Mutating a minibinder against a Pseudonocardiaceae lipoprotein

The target is a lipoprotein from Pseudonocardiaceae, possibly a single domain of it.

Target sequence: MAATVALVLAGAPAATAAPESVTKELHIEYGASVFHGTVTFSNRTVTIDGTLHAVGCRFIWGDSYAKSNYLGSGSSKQHCNKNHPIHVPVPADVAGGATLLKVFLDAPGAGQGHTEKWVYRDF

Starting binder sequence: QYNARLDPEGKTITVAQGDDGKPTPSLRVSYKDKDALLKIAKEMFGADSFADISQEQLIELAKKVLELLKQN

In silico complex, binder last:
Amino acid sequence: MAATVALVLAGAPAATAAPESVTKELHIEYGASVFHGTVTFSNRTVTIDGTLHAVGCRFIWGDSYAKSNYLGSGSSKQHCNKNHPIHVPVPADVAGGATLLKVFLDAPGAGQGHTEKWVYRDF
Amino acid sequence: QYNARLDPEGKTITVAQGDDGKPTPSLRVSYKDKDALLKIAKEMFGADSFADISQEQLIELAKKVLELLKQN
């Protein structure tokens, strides 16, 4: 009867295996504007790092999710007609952190255009 | 400086402080539906569509929605 070994293996190793952080590459183009950098999924935060080449006024925005549950948002400052470093921490304050970040290269305004990319921690 | 986004369904506004390097609290408000939110924007700014709403106006609209929700 091997019941004891199966229970321990199913419970203990999987519960402690979460990685400290996961980094994904990110490239977004919106017209002549370009963002190039990374998204790092950490414990309770997701961070966007990189460089924004802004043609017009643009900002970088992130919405974090644990599966389908919205966790928080973060934004860069607006940058106009320049290259500028971007470092945007986005809250993800739940156990295990976010599994998805929706990243936007935005023009300011409610109906203004953008490009949206979805970045998944696990694939 | 604050930035704002309107969701694709046209009823949820999220406002975040633009800060290259500091996490800041965000405000997220939802109002009934797209037509109801646009009606408020028409009353406040004379806008006929969200395409006519500047970022500053979108932030003011979010504040108004928050005010309305607090009155309930």
């Amino acid at each position: 009867m091997a019941a004891t070994v199966a229970l321990v293996l199913a419970g203990a190793p999987a519960a402690t295996a979460a990685p400290e952080s996961v980094t994904k590459e990110l490239h977004i183009e919106y017209g002549a504007s370009v963002f190039h950098g990374t998204v790092t999924f950490s414990n309770r935060t997701v961070t966007i790092d990189g460089t924004l080449h802004a043609v017009g006024c643009r900002f970088i925005w992130g919405d974090s999710y644990a599966k389908s549950n919205y966790l928080g948002s973060g934004s860069s400052k607006q940058h106009c007609n320049k290259n500028h470093p971007i470092h945007v921490p986005v809250p993800a304050d739940v156990a295990g952190g976010a599994t998805l970040l929706k990243v936007f290269l935005d023009a300011p305004g409610a109906g203004q255009g953008h490009t949206e990319k979805w970045v998944y921690r696990d694939f | 400086q604050y930035n704002a986004r309107l969701d694709p369904e046209g009823k949820t506004i999220t406002v975040a402080q633009g800060d290259d390097g500091k996490p800041t609290p965000s405000l997220r408000v939802s109002y009934k539906d797209k037509d109801a939110l646009l009606k408020i924007a028409k009353e406040m700014f004379g806008a006929d569509s969200f395409a006519d709403i500047s970022q500053e106006q979108l932030i003011e609209l979010a504040k108004k929605v928050l005010e309305l929700l607090k009155q309930n």

All structures and binding outcomes here are computed, and none has been measured.

The first mutant of the binder combines Lys22Thr, Lys39Ala and Leu69Lys. Loop residue Lys22 grazes target Pro89, while the two helix positions make no lasting target contact. Predicted binding is essentially unchanged, so the starting design remains the running best. Thr22 grazes the same proline, and the other two stay off the interface.

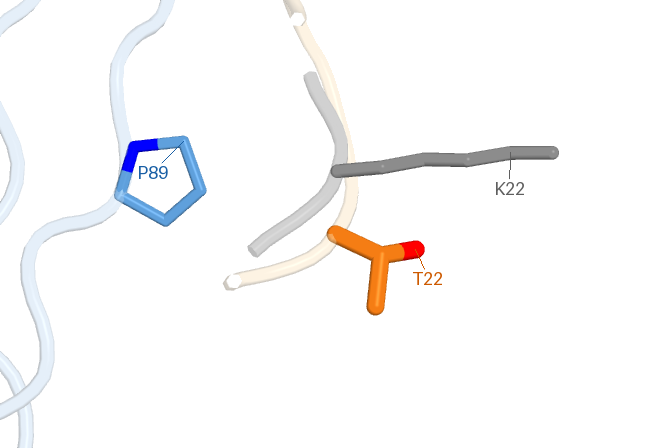
Lys22Thr beside target Pro89, with the old side chain gray, the new one orange and target residues blue. Each close-up shows one of several predicted models, with close polar atoms joined by dashes; the discussion ignores those that don't recur across predictions.

Next come Asn3Arg, Leu6Ala and Asp19Ser. In the binder's first strand, Asn3 rests on target Phe59 and Trp61 and hydrogen-bonds to Ser75, Gln78 and the Ser76 backbone, while Leu6 touches target Ala110. Loop residue Asp19 pairs backbones with target Ser75. This mutant is predicted to bind much more weakly. Ala6 and Ser19 keep those contacts, but Arg3 loses Trp61 and the serine hydrogen bonds, suggesting that arginine fits this spot poorly.

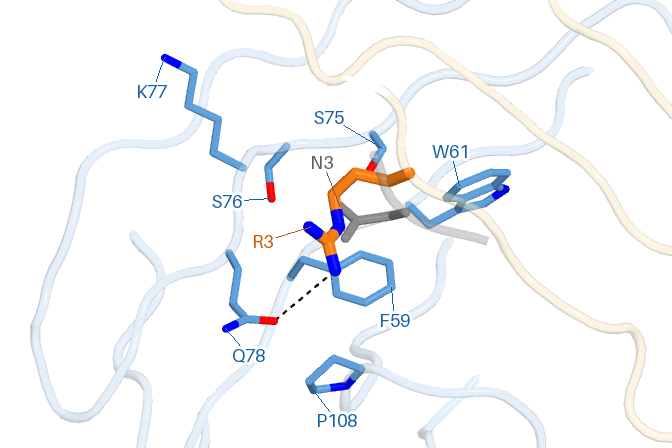
Asn3Arg among target Phe59, Trp61, Ser75 and Gln78.

Gln1Arg, Arg5Glu and Arg28Pro replace a terminal residue that hydrogen-bonds to the target Gln78 backbone, a first-strand arginine that lies on target Trp61 and Phe104 and salt-bridges to Asp106, and a third-strand arginine against target Tyr70. Far weaker binding is predicted, with no reliable docked structure. Glu5 could repel target Asp106, and proline could disrupt the binder's strand.

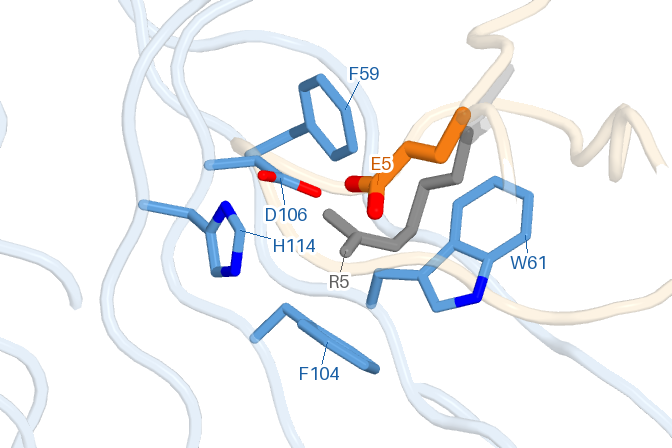
Arg5Glu, overlaid on the running best's pose, near target Trp61, Phe104 and Asp106.

Gln55Asn and Leu58Tyr alter the binder's second helix, where Gln55 meets target Pro108 and Leu58 meets target Ala110. The pair is predicted to bind much more weakly. Asn55 leaves Pro108, Tyr58 lies across target Gly109 and Ala110, and binder Ile53 loses its backbone bond to Ala110. A shorter amide and a bulkier ring may together seat this target loop badly.

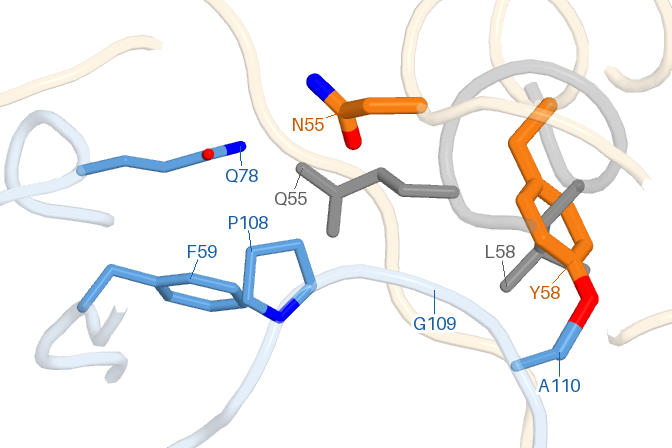
Gln55Asn and Leu58Tyr by target Pro108, Gly109 and Ala110.

Ala4Met, Gln17Glu and Arg28Tyr all fall in strands. Ala4 skims target Phe59 and Trp61, Gln17 skims target Ser75, and Arg28 leans on target Tyr70. Predicted binding drops sharply, and no dependable pose emerges to show why. Loss of Arg28 is one candidate.

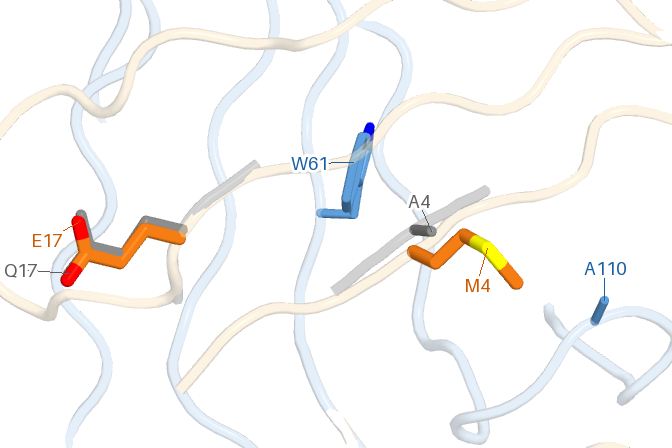
Ala4Met and Gln17Glu, with target Trp61 and Ala110.

Another mutant carries Asn3Gln, Leu6Gln and Gly21Asn. Asn3 holds its hydrogen bonds beside target Phe59 and Trp61, Leu6 touches target Ala110, and loop residue Gly21 brushes target His87 and Pro89. It is predicted to bind about as tightly as the running best. Gln3 gives up the hydrogen bonds but covers both rings and target Ser75, while Gln6 and Asn21 make only faint contact. Packing may matter more than hydrogen bonding at position 3.

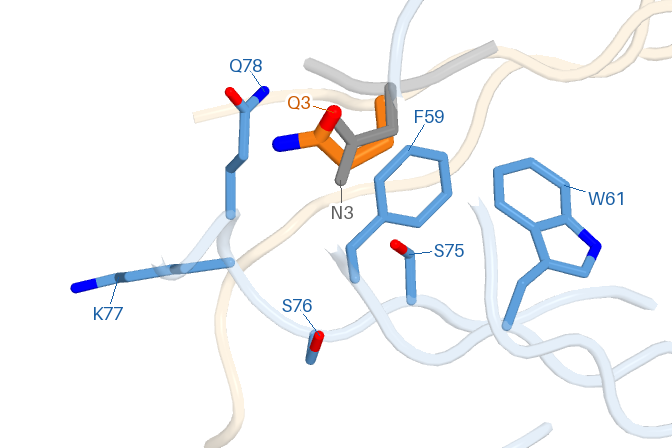
Asn3Gln against target Phe59, Trp61 and Ser75.

Asp20Glu, Lys22Asn and Ala51Glu change loop residues that lightly touch the target: Asp20 at Lys77 and His87, Lys22 at Pro89, and Ala51 at Gly111 and Gln112. The prediction hardly moves. The new side chains remain peripheral. Binder Gln55 gains a bond to the target Gly109 backbone, perhaps offsetting the lost one between binder Asp19 and target Ser75.

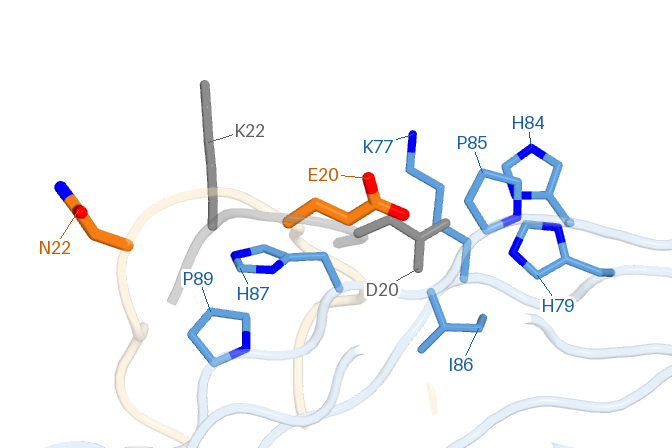
Asp20Glu and Lys22Asn near target Lys77, His87 and Pro89.

Arg5Tyr, Asp19Asn and Leu58Phe replace the binder residues that meet target Asp106, Ser75 and Ala110, respectively. The mutant is predicted to bind far more weakly and cannot be placed with confidence. Tyrosine could pack against target Trp61 but cannot form arginine's salt bridge, a plausible part of the loss.

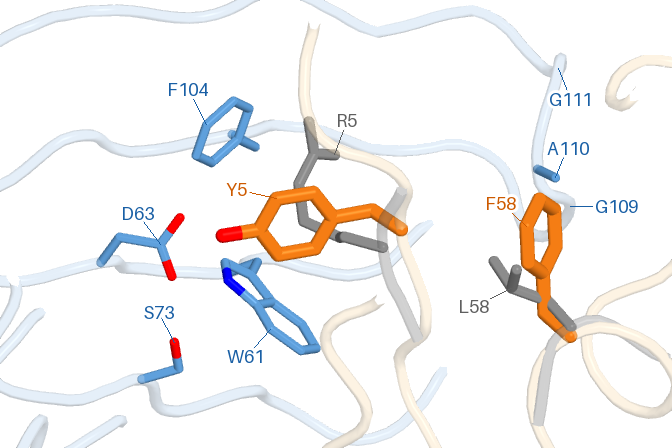
Arg5Tyr and Leu58Phe, overlaid on the running best's pose, near target Trp61, Phe104 and Ala110.

Arg5Phe and Leu58Ser revisit the arginine paired with target Asp106 and the leucine on target Ala110. Again binding is predicted to be much weaker, without a trustworthy pose. An aromatic ring may be no substitute for the charge, though serine also removes hydrophobic bulk from the helix.

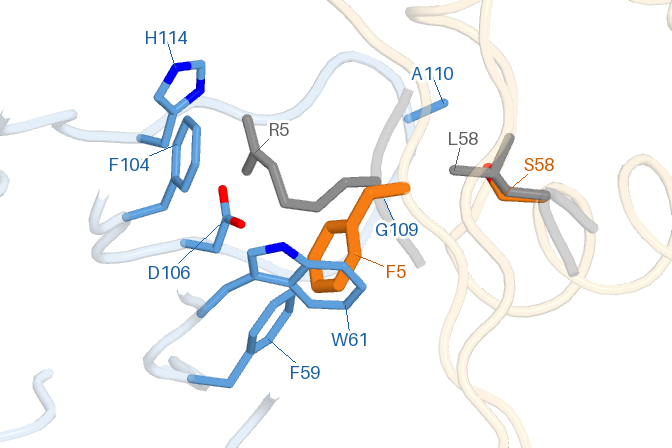
Arg5Phe and Leu58Ser, overlaid on the running best's pose, near target Trp61, Asp106 and Ala110.

Asp20Glu, Lys22Arg and Ala51Arg return to the loop positions skirting target His87, Pro89 and Gly111. Predicted binding stays level. Glu20 bonds to His87 through its backbone, Arg22 still grazes Pro89, and Arg51 settles on Gly111. Position 51 accepts either charge, probably because it sits at the rim.

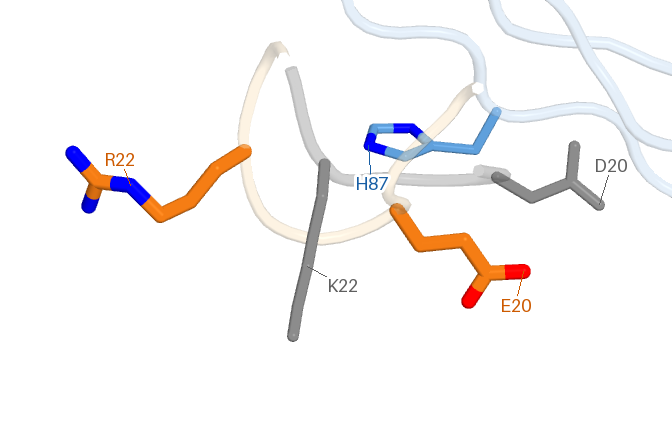
Asp20Glu and Lys22Arg near target His87, with the old binder overlaid on the new pose.

Phe50Met, Ile53Leu and Leu58Gly all face one target loop. Phe50 bonds backbone to backbone with target Gly111, Ile53 does likewise with Ala110, and both Ile53 and Leu58 press on Ala110. This combination is predicted to bind much more weakly. Both backbone bonds disappear, Met50 and Leu53 only skim the loop, and Gly58 loses contact. These side chains probably help shape the binder surface that receives it.

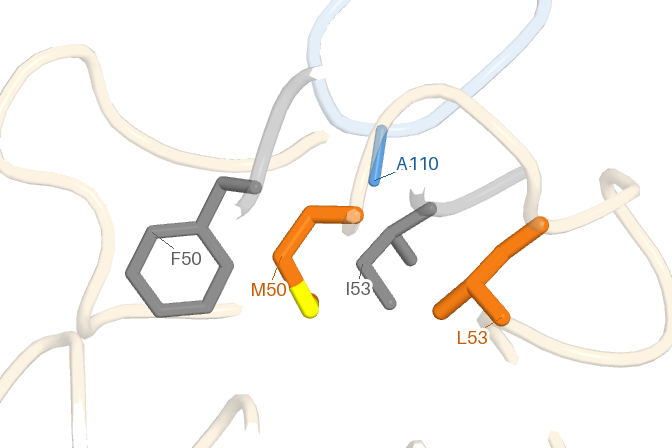
Ile53Leu and Phe50Met around target Ala110.

In Asp20Leu, Gly21Leu and Leu58Arg, the first two old residues brush target His87 and the third rests on target Ala110. No real change in binding is predicted. The new leucines add little, Arg58 leaves the target, and the backbone bonds from binder Phe50 and Ile53 are lost. A new salt bridge from binder Asp19 to target Lys77 may compensate. Leu58 is evidently replaceable in some settings.

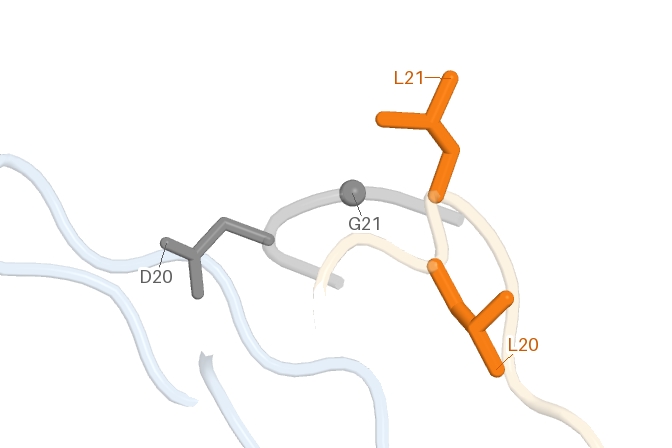
Asp20Leu and Gly21Leu, with the old binder overlaid on the new pose and no target residue close enough to draw.

Gln1Ser, Arg5Ala and Ile53Phe replace the binder's partners for target Gln78, Asp106 and Ala110. The result is predicted to bind far more weakly. Ser1 loses Gln78, and Phe53 keeps the backbone bond to Ala110 but not the packing. Ala5 still touches target Trp61 but reaches neither Phe104 nor Asp106, a likely cost given that every mutant lacking Arg5 has fared badly.

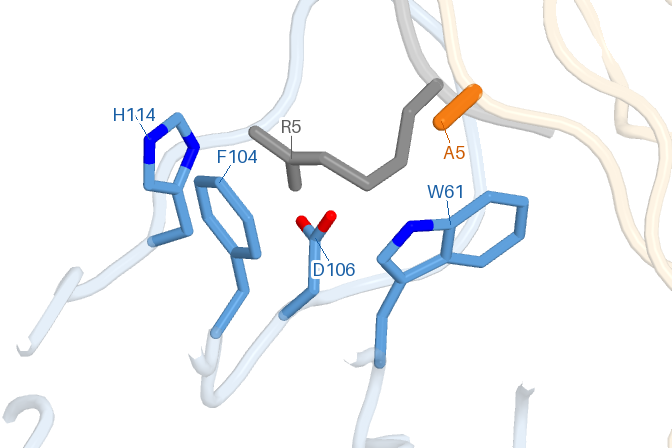
Arg5Ala facing target Trp61, Phe104 and Asp106.

Pro8Asp, Gly18Ala and Leu66Asn follow. Loop residue Pro8 and helix residue Leu66 have no persistent target contact, and loop residue Gly18 skims target Ser75, Ser76 and Lys77. This mutant is predicted to bind more tightly and becomes the running best, carrying all three mutations forward. Ala18 packs on Lys77, binder Arg5 reaches target Phe59, and binder Arg28 salt-bridges to target Asp63. Asn66 stays clear, while Asp8 sits near the like charge of target Glu116. The added methyl may help seat the loop, but its effect is not isolated.

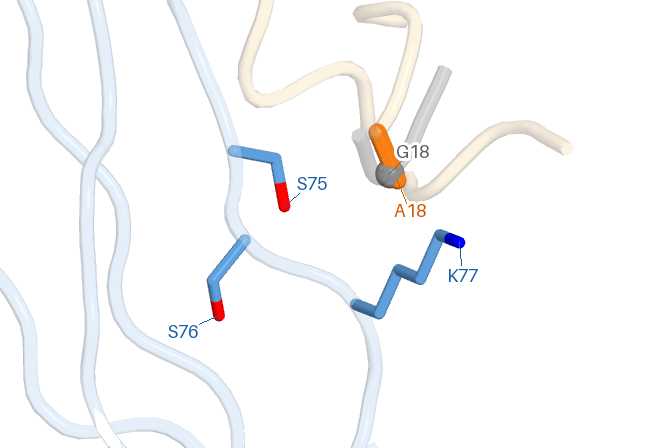
Gly18Ala beside target Ser75, Ser76 and Lys77.

On this background come Asp20Glu and Ile53Val. Asp20 now lies against target His87, and Ile53 still packs and bonds with target Ala110. Tighter binding is predicted, and both mutations enter the running best. Glu20 bonds to His87 through its backbone, Val53 keeps isoleucine's contacts, and binder Phe50 regains the bond to target Gly111 that the previous step had lost. Since Asp20Glu appeared in unchanged mutants earlier, the smaller, still beta-branched valine is the likelier contributor.

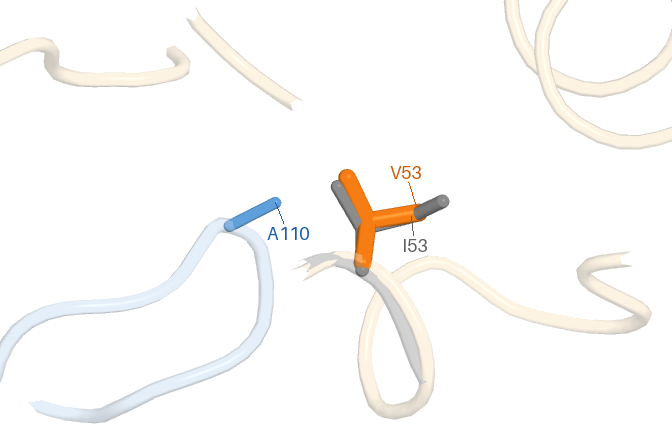
Ile53Val against target Ala110.

Lys22Asn and Ala51Glu swap residues that graze target Pro89 and target Gly111 and Gln112, respectively. The mutant is predicted to bind about equally well and is not kept. Asn22 remains marginal, and Glu51 packs on Gly111 to no apparent benefit.

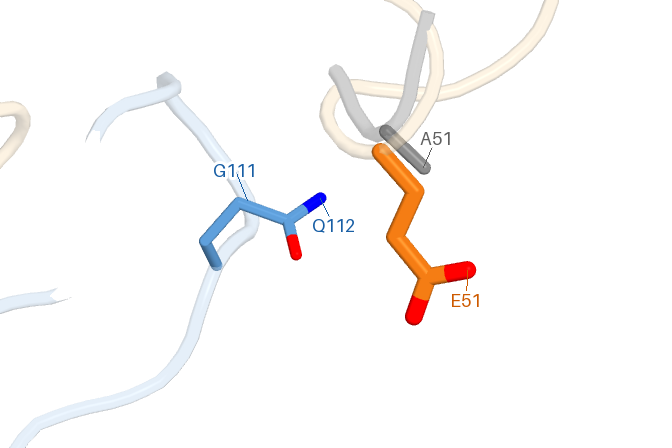
Ala51Glu near target Gly111 and Gln112.

Next are Leu6Met, Asp19Pro and Gln55Asn. Leu6 touches target Ala110, Asp19 now just brushes target Ser75 and Pro89, and Gln55 lies on target Pro108 while bonding to the Gly109 backbone. This mutant is predicted to bind more weakly. Pro19 packs on target Ser76 and Pro89, but Met6 loses contact, Asn55 keeps only Pro108, and the binder Arg28 salt bridge goes. Asparagine may be too short to serve as glutamine does.

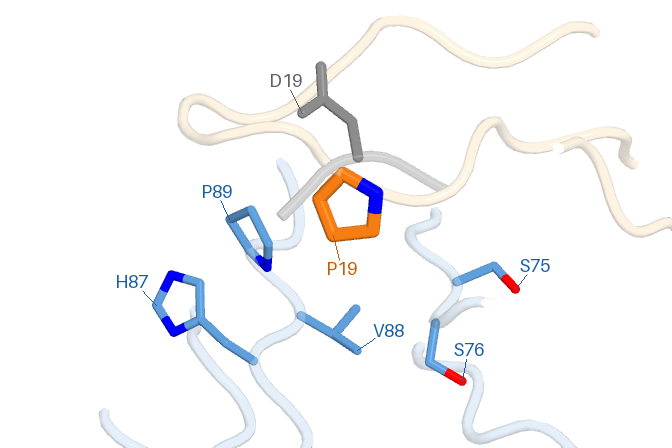
Asp19Pro near target Ser75, Ser76 and Pro89.

Thr24Gly and Ala51Glu change a loop residue faintly touching target Ser73 and Pro91 and the alanine beside target Gly111. Predicted binding holds steady. Gly24 stays marginal and Glu51 again meets Gly111, suggesting that neither side chain carries much load.

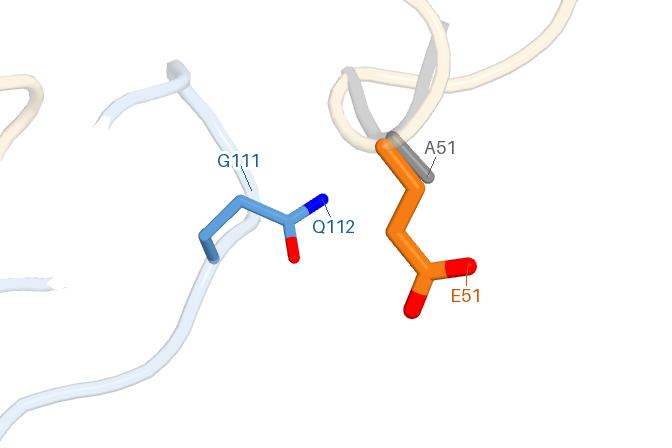
Ala51Glu alongside target Gly111 and Gln112.

Asn3Gln, Gln17Asn and Glu20Pro replace the hydrogen-bonding asparagine on target Phe59 and Trp61, the glutamine skimming target Ser75, and the glutamate whose backbone bonds to target His87. The mutant is predicted to bind more tightly, and all three are kept. Gln3 packs on both rings and Ser75, while Asn17 and Pro20 only brush Ser75. Binder Asp19 now lies on target Ser76 and bonds to the backbones of Ser75 and Lys77. Proline may stiffen the loop in a shape that presents Asp19, though no mutant tests it alone.

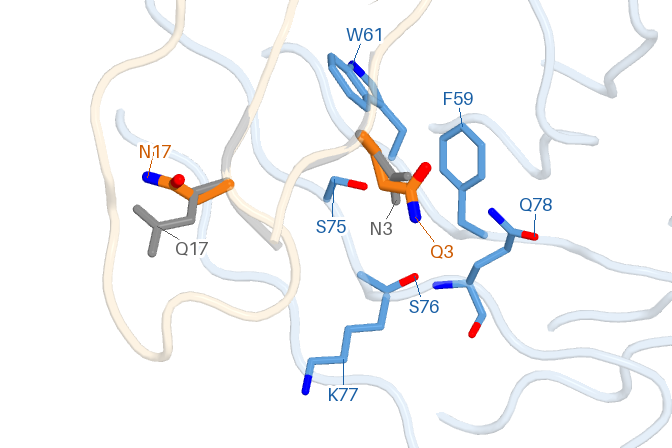
Asn3Gln and Gln17Asn near target Phe59, Trp61 and Ser75.

This design is the overall best, predicted to bind far more tightly than the start, with a confidently modelled interface. It carries Asn3Gln, Pro8Asp, Gln17Asn, Gly18Ala, Asp20Pro, Ile53Val and Leu66Asn.

Final binder sequence: QYQARLDDEGKTITVANADPGKPTPSLRVSYKDKDALLKIAKEMFGADSFADVSQEQLIELAKKVNELLKQN

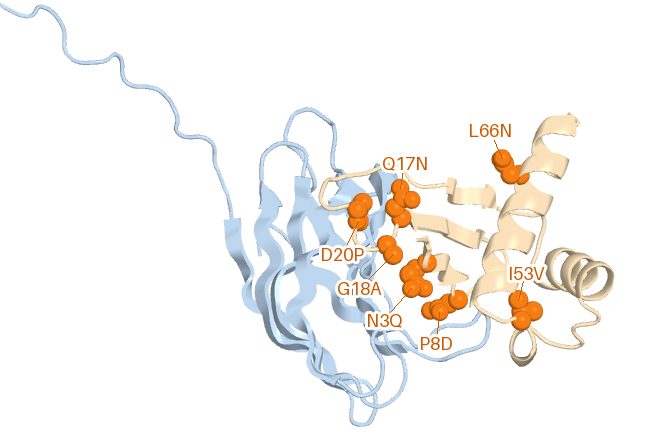
The final complex, with the target pale blue, the binder pale orange and side chains that differ from the start as orange spheres.

The predictions favor a binder that covers target Phe59, Trp61 and Phe104 with its strands. Binder Arg5 combines packing there with a salt bridge to target Asp106, position 3 suits a neutral amide, and Thr14 and Ala16 supply small side chains against Trp61. Binder Arg28 adds a positive charge for target Asp63 and packing for Tyr70.

Two target loops complete the modelled interface. Ser75 to Lys77 favors binder Ala18 and Asp19, with proline following. Pro108 to Gly111 favors backbone bonds from binder Phe50 and Val53, a compact hydrophobic side chain at 53, and glutamine's reach at 55. Leucine is the safest choice at 58, although arginine is tolerated in one combination, and positions 22 and 51 are permissive.

Because mutations always come in groups, the cautions are inferences. The predictions argue against replacing binder Arg5, Asp19 or Arg28, placing arginine at 3, shortening Gln55, or putting aromatic rings at 53 or 58.